The binder covers a largely hydrophobic face of Alg14, an oligosaccharide biosynthesis protein from Bacteroidales. This surface takes in the side of a sheet, a neighboring helix and the C-terminal tail, with lysine and arginine side chains along its rim. All structures and binding effects described here come from computer prediction, not measurement.

Target sequence: MGKIKILAIASSGGHWIQLLRLLPAFDGQDLVFVSTHKGNQAQAEGHKFYAVTDATRWEKLKLIKMAFEVRRIISNENPDVIISTGAAPGLMAIIWGWLRRKKTIWIDSIANVDRISMSGRIAKPFSRLHLTQWDHLADNKSTFYKGTVIS

Starting binder, a 91-residue minibinder: MTIEELIEAFKKVTAKYFIKYVRDFLFVDSDEDQKALEKLYKKENEEFSKKEKELKKLLKEGNFEEFRRLLEELQELFDDDDDDDFRRLLR

Here is the predicted structure of the unmutated complex.
């Protein structure tokens, strides 16, 4: 069994922290991190890191720039697996990864207690694995509950 | 054990289960592999879900004695064993 290459992507803040909690799952594999804040590199434990443009959903031009940056990173790194805990950069990576026949994993943020996030709902048809961190939000057919990543 | 320590232990068990599932999923390459993974995890998932719901209820009720007992049962279910690695079962 050979090493797989994992692209792990999330916007900064809570999404990024949740992504970092997954580090033990990636042990022994080739890992590339992507986030929206350059300072997050300090927590990347020496793994390759990219910062992409940060954008709210109202900032159309920045969202387009972010989408092109994410596409370029995926094209250059050619990962086997793309995994995201959210939000906009994660969604862009999942959609583009699915179009490129990559294994895509979406983990909806623990903050989304009442319903799956907007990004998570859009990501669902593009996700090989689509997880929620709230049992009551899972149908265990297309969105699964397997616990939570928060300590 | 303090209540804060019990809550932390509970969070660690739930995170351990989550991380184990994601780790095994990294090596799913086909619909057949995914079905095999879900079949392998079916029993564990049912038991985890049942015990997790009960632990949350006991915590809300303040029944820390029973919470501790049930948490210990749940921790025993998720002892690591490299021989049970999903990758080895795909053969």

The binder's first helix runs from the target's tail to its sheet, while the second helix meets the rim. Each trial mutates the parent, the best binder so far, which at first is the starting design.

The first trial combines p.Phe25Met with p.Glu38Leu and ranks far lower. The binder's Phe25 rests against target Lys103, Ile105, Arg128 and Leu129, whereas methionine keeps only the Leu129 packing and a backbone hydrogen bond to Lys103. Leucine at 38 cannot maintain the salt bridge to target Lys146, and binder Asp29 loses its own to target Lys103. Either mutation could be responsible.

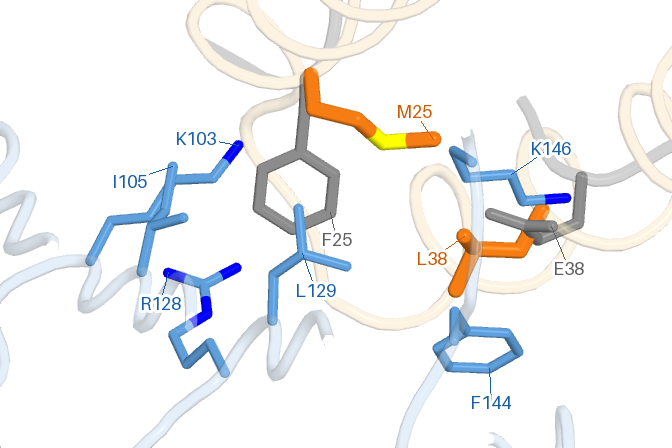
Mutations p.Phe25Met and p.Glu38Leu near target Lys103, Ile105, Arg128, Leu129 and Lys146, with old side chains gray, new ones orange and target residues blue. Throughout, dashed lines are the polar contacts of just the one model drawn; the text goes by what most predictions agree on, which may be fewer bonds.

Next, p.Tyr17Ser is disfavored by the calculation. Tyrosine lies against target Lys146, which serine hardly reaches, and binder Phe48 and Glu52 lose packing on the tail. The ring may both cover the lysine's hydrocarbon stem and support neighboring contacts.

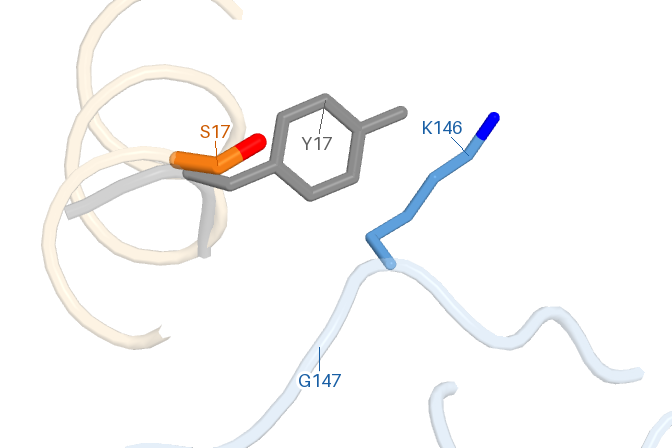
Mutation p.Tyr17Ser beside target Lys146 and Gly147.

With p.Phe18Ile, the design ranks higher. Isoleucine touches fewer target residues than phenylalanine, giving up Leu22 and Ile107 while keeping Leu131 and Gly147 to Val149. However, its backbone now hydrogen-bonds to that of target Lys146, and binder Ile19 picks up target Leu22. Removing the ring may let helix and tail fit more closely. This design becomes the parent.

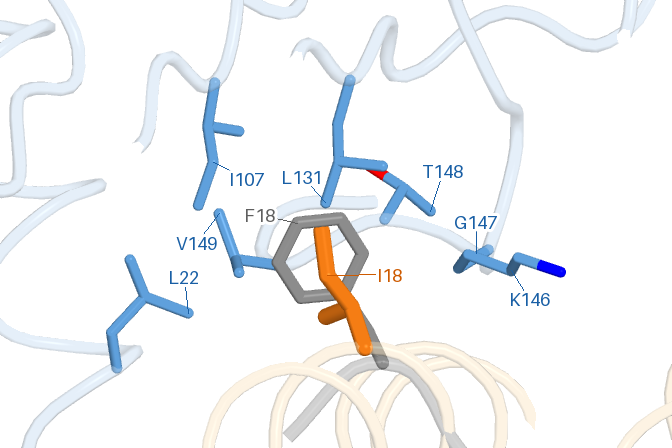
Mutation p.Phe18Ile among target Leu22, Ile107, Leu131 and Lys146 to Val149.

Pairing p.Ile19Tyr with p.Glu38Gln gives a lower rank. Tyrosine still meets Pro24 and Ala25 on the target's helix but loses Leu22, and uncharged glutamine gives up the salt bridge to target Lys146. The ring may fit poorly here, though the two effects cannot be separated.

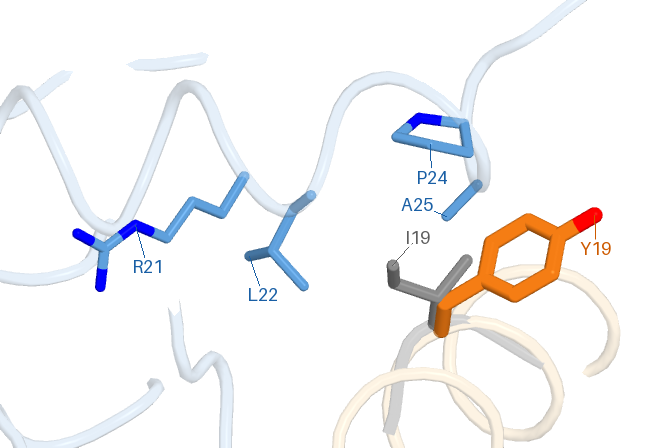
Mutation p.Ile19Tyr beside target Arg21, Leu22, Pro24 and Ala25.

The mutation p.Ala15Met leaves the ranking about level, so alanine stays. Both residues pack against target Val149 and form a backbone hydrogen bond with target Thr148. Methionine also reaches target Arg21, without evident benefit.

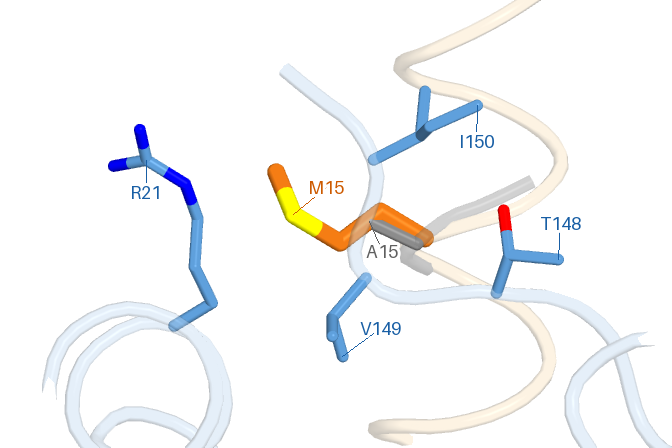
Mutation p.Ala15Met near target Arg21, Thr148, Val149 and Ile150.

Together, p.Phe25Val and p.Gln34Val are strongly disfavored by the calculation. Valine at 25 loses the ring's packing on target Lys103, Ile105 and Arg128, much as methionine does. Valine at 34 packs against target Arg128, which glutamine only grazes in this parent. The lost ring is the likelier cause, although it is not tested alone.

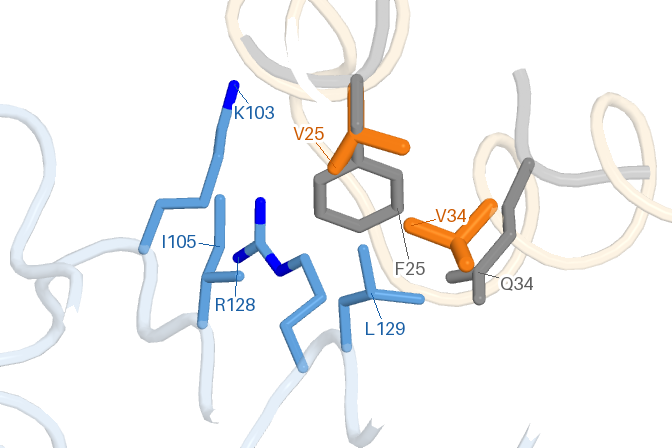
Mutations p.Phe25Val and p.Gln34Val near target Lys103, Ile105, Arg128 and Leu129.

For p.Lys11Asn, the calculation shows no real preference, and the parent stands. The contact simply shifts from the target's last residue, Ser151, to its neighbor Ile150.

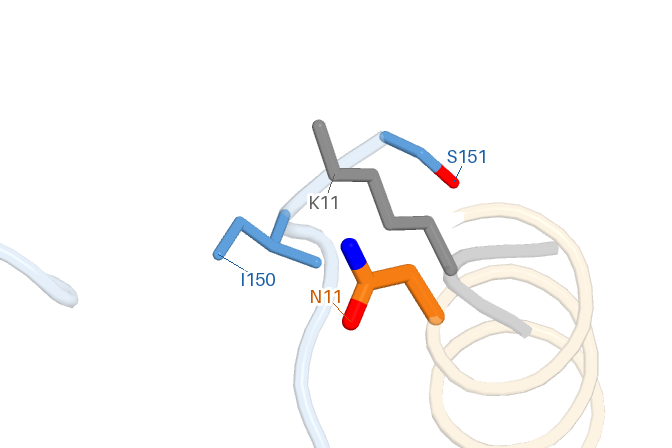
Mutation p.Lys11Asn beside target Ile150 and Ser151.

The rank also holds with p.Ile19Leu, which is not adopted. Leucine keeps target Leu22 and Pro24 while losing Ala25, suggesting that this patch accepts more than one aliphatic shape.

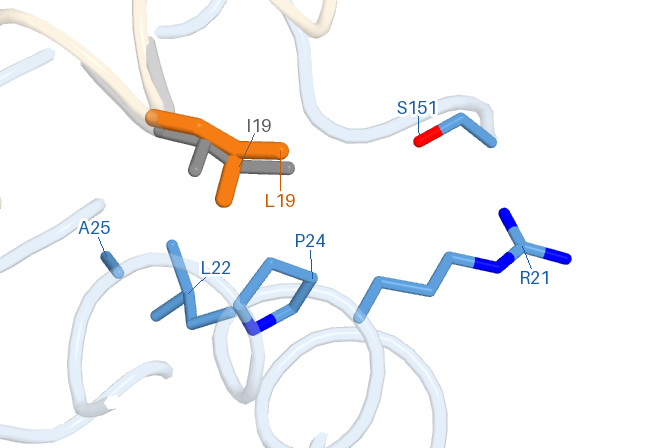
Mutation p.Ile19Leu near target Leu22, Pro24 and Ala25.

In the binder's fourth helix, p.Arg87Lys makes little difference and is dropped. Arginine only brushes target Met1, and lysine has no lasting contact, so little is at stake.

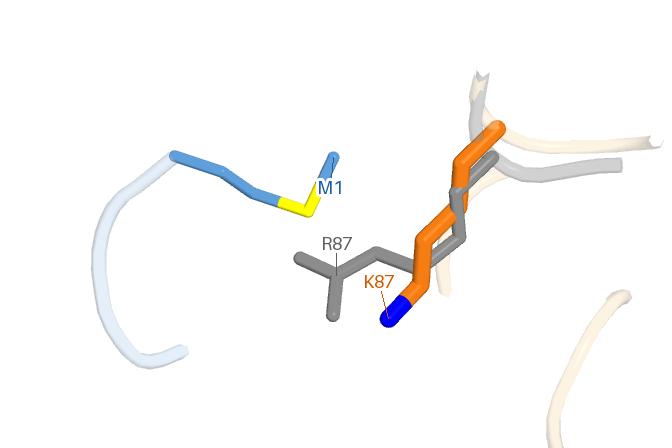
Mutation p.Arg87Lys near target Met1.

The trial of p.Thr14Arg is favored by the calculation. Arginine preserves threonine's backbone hydrogen bond to target Thr148 and adds packing on target Thr148 and Ser151. Binder Asn45 also gains a hydrogen bond to target Lys146. The long side chain plausibly helps secure the tail, and Arg14 joins Ile18 in the parent.

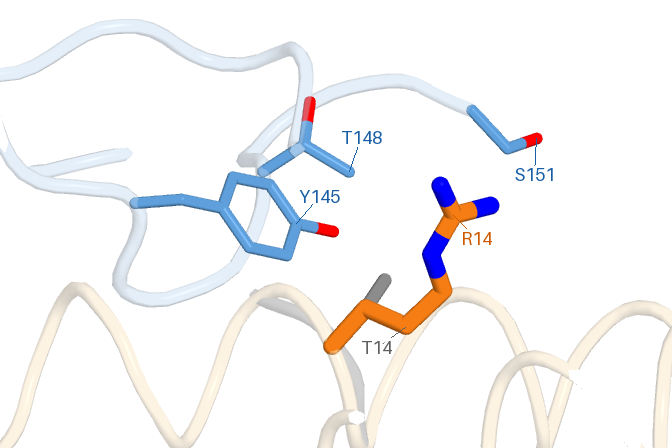
Mutation p.Thr14Arg beside target Tyr145, Thr148 and Ser151.

With p.Phe25Tyr, the ranking is essentially unchanged, and phenylalanine remains. Tyrosine retains the packing on target Lys103, Ile105 and Leu129 and hydrogen-bonds to the backbone of target Arg128. Binder Ser30, Asp31 and Gln34 lose their polar contacts with that arginine, perhaps offsetting the new bond.

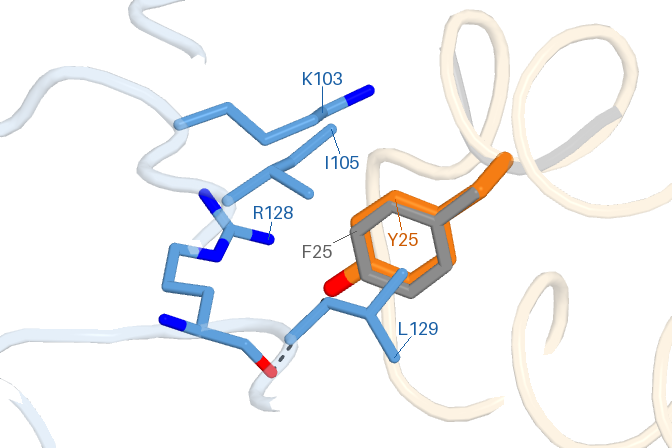
Mutation p.Phe25Tyr among target Lys103, Ile105, Arg128 and Leu129.

Tested alone, p.Glu38Ile ranks alongside the parent and is not kept. Isoleucine forfeits the salt bridge to target Lys146 and scarcely meets target Phe144. That bridge thus seems dispensable, which points toward positions 25 and 19 as the trouble in the earlier pairs that changed Glu38.

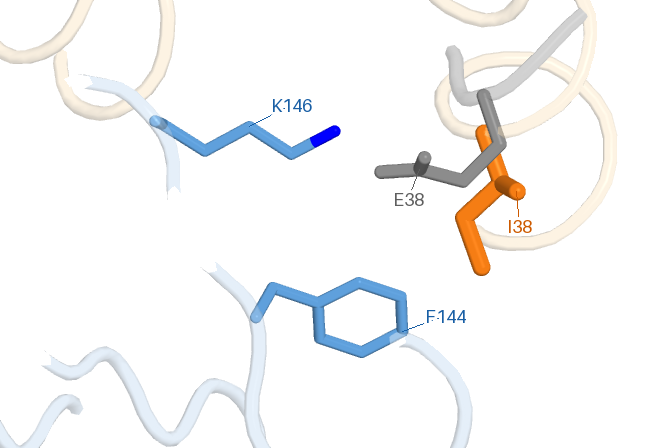
Mutation p.Glu38Ile near target Phe144 and Lys146.

The calculation is indifferent to p.Ile18Met, so isoleucine stays. Methionine reaches target Ile107 and Gln133, among others, but leaves target Leu131 and Thr148. Both side chains permit the backbone bond to target Lys146 that is absent with phenylalanine, suggesting that this bond matters more than the exact packing.

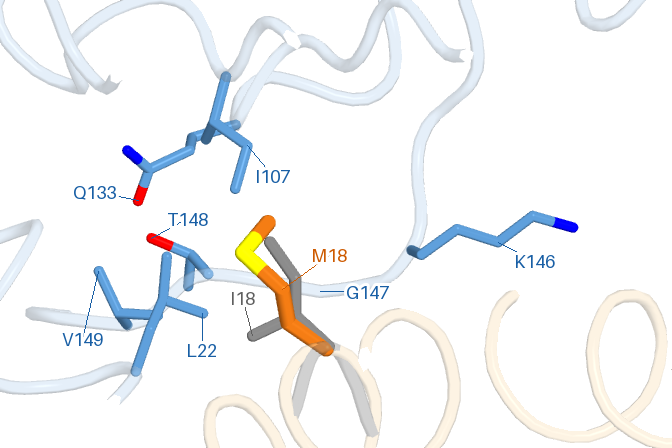
Mutation p.Ile18Met among target Leu22, Ile107, Gln133 and Lys146 to Val149.

Combining p.Val22Ile and p.Glu52Gln brings no appreciable change in rank, and neither is retained. Valine touches only target Ala25, while isoleucine also reaches target Leu22, Ile83, Ile107 and Leu131. Glutamine keeps glutamate's contacts with target Tyr145 and adds a hydrogen bond to target Asp135. These gains do not explain the flat result.

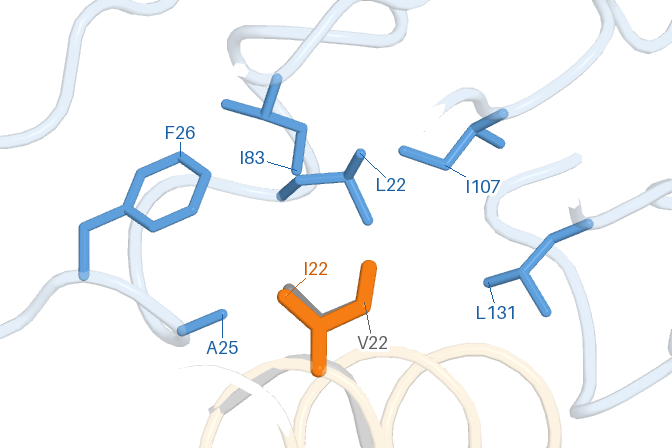
Mutation p.Val22Ile near target Leu22, Ala25, Ile83, Ile107 and Leu131.

The pair p.Lys11Asn and p.Asn45Asp ranks higher. Asn11 again trades target Ser151 for Ile150. In the second helix, aspartate replaces asparagine's hydrogen bond to target Lys146 with a salt bridge and packing, while binder Glu38 and Asp31 lose their bridges to target Lys146 and Arg128, respectively. Since p.Lys11Asn alone is neutral in an earlier parent, the new charge pair is the probable source of the gain. Both mutations enter the parent.

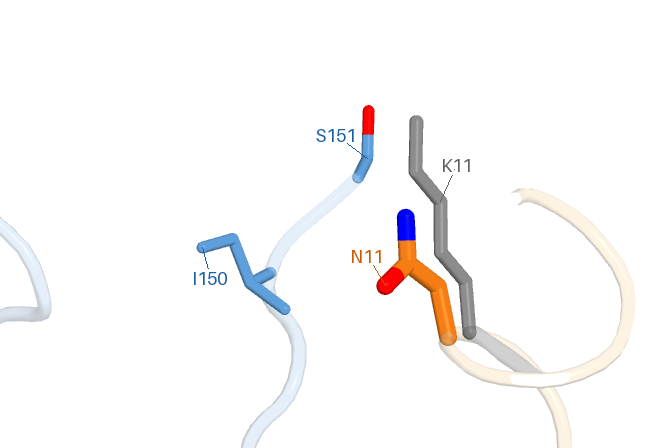
Mutation p.Lys11Asn at target Ile150 and Ser151.

A trial of p.Phe25Ile with p.Phe48Tyr ranks lower. Tyrosine at 48 packs on target Tyr145 and Gly147 just as phenylalanine does. Isoleucine at 25 keeps target Leu129 and the backbone bond but loses packing on target Lys103, Ile105 and Arg128. This again suggests that an aliphatic side chain cannot cover the patch as a flat ring does.

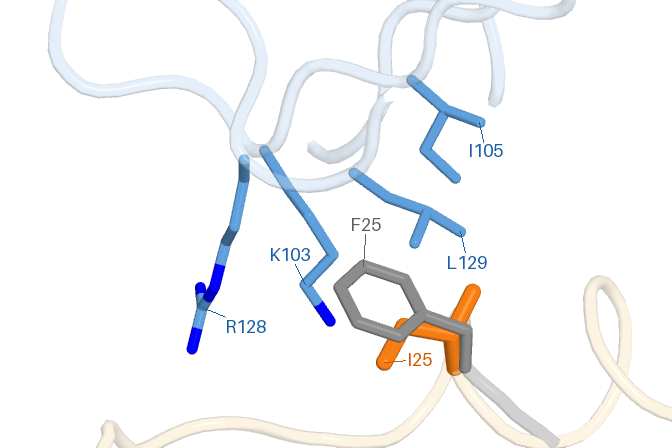
Mutation p.Phe25Ile near target Lys103, Ile105, Arg128 and Leu129.

With p.Leu26Ile and p.Val28Ser, the design ranks about where the parent does, and both are set aside. Isoleucine keeps leucine's packing on target Ile4, Ile6, Phe26 and Val81 and adds Ile105. Serine supplements valine's backbone bond to target Lys103 with another hydrogen bond, but binder Asp29 loses its salt bridge there, so the changes may cancel.

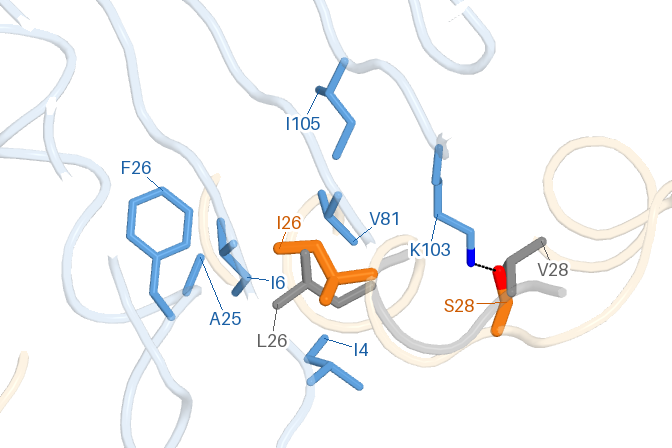
Mutations p.Leu26Ile and p.Val28Ser near target Ile4, Ile6, Phe26, Val81, Lys103 and Ile105.

The combination of p.Ile19Val and p.Arg88Lys is neither favored nor disfavored, leaving the parent in place. Valine reproduces isoleucine's contacts with target Leu22, Pro24 and Ala25, and neither residue at 88 engages the target consistently.

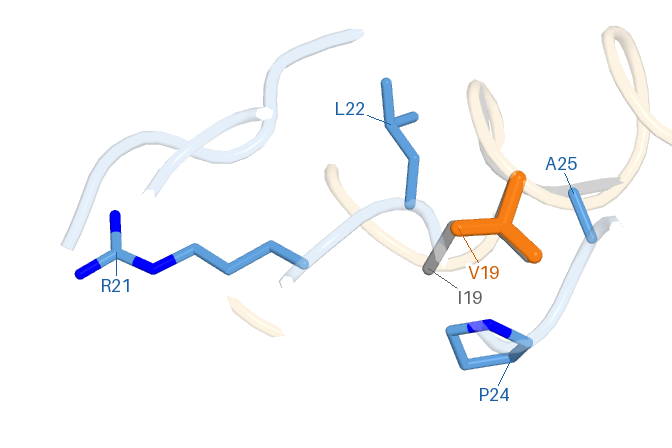
Mutation p.Ile19Val beside target Leu22, Pro24 and Ala25.

The best design overall carries p.Lys11Asn, p.Thr14Arg, p.Phe18Ile and p.Asn45Asp. It ranks far higher than the starting binder, and its interface is predicted with confidence.

Final binder: MTIEELIEAFNKVRAKYIIKYVRDFLFVDSDEDQKALEKLYKKEDEEFSKKEKELKKLLKEGNFEEFRRLLEELQELFDDDDDDDFRRLLR

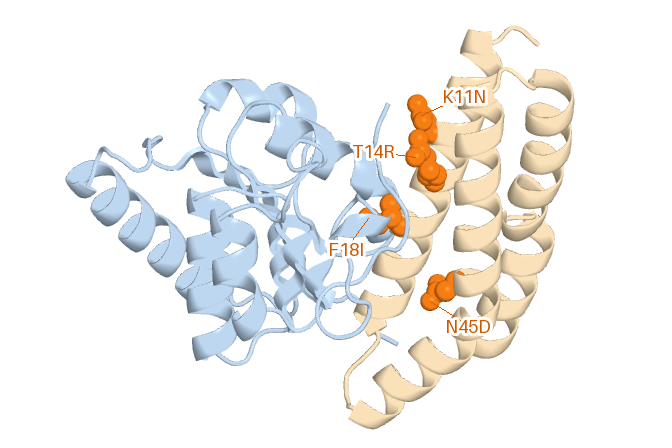
The final complex, with the target pale blue, the binder pale orange and side chains that differ from the start shown as orange spheres.

At the target's tail, the predictions favor backbone hydrogen bonds from binder positions 14, 15 and 18, with arginine at 14 and a nonaromatic hydrophobic residue, isoleucine or methionine, at 18. Target Lys146 appears best served by Tyr17 alongside it and a carboxylate at 45, while the charge at 38 is optional. Against the target's sheet, the predictions favor phenylalanine or tyrosine at 25, with leucine or isoleucine at 26. Against its helix, isoleucine, leucine and valine all suit position 19.

The changes to avoid are shrinking Tyr17 to serine and, on the evidence of paired mutations, removing the ring at 25 or introducing tyrosine at 19. Extra contacts from larger side chains at 15 or 22 bring no evident gain in predicted binding.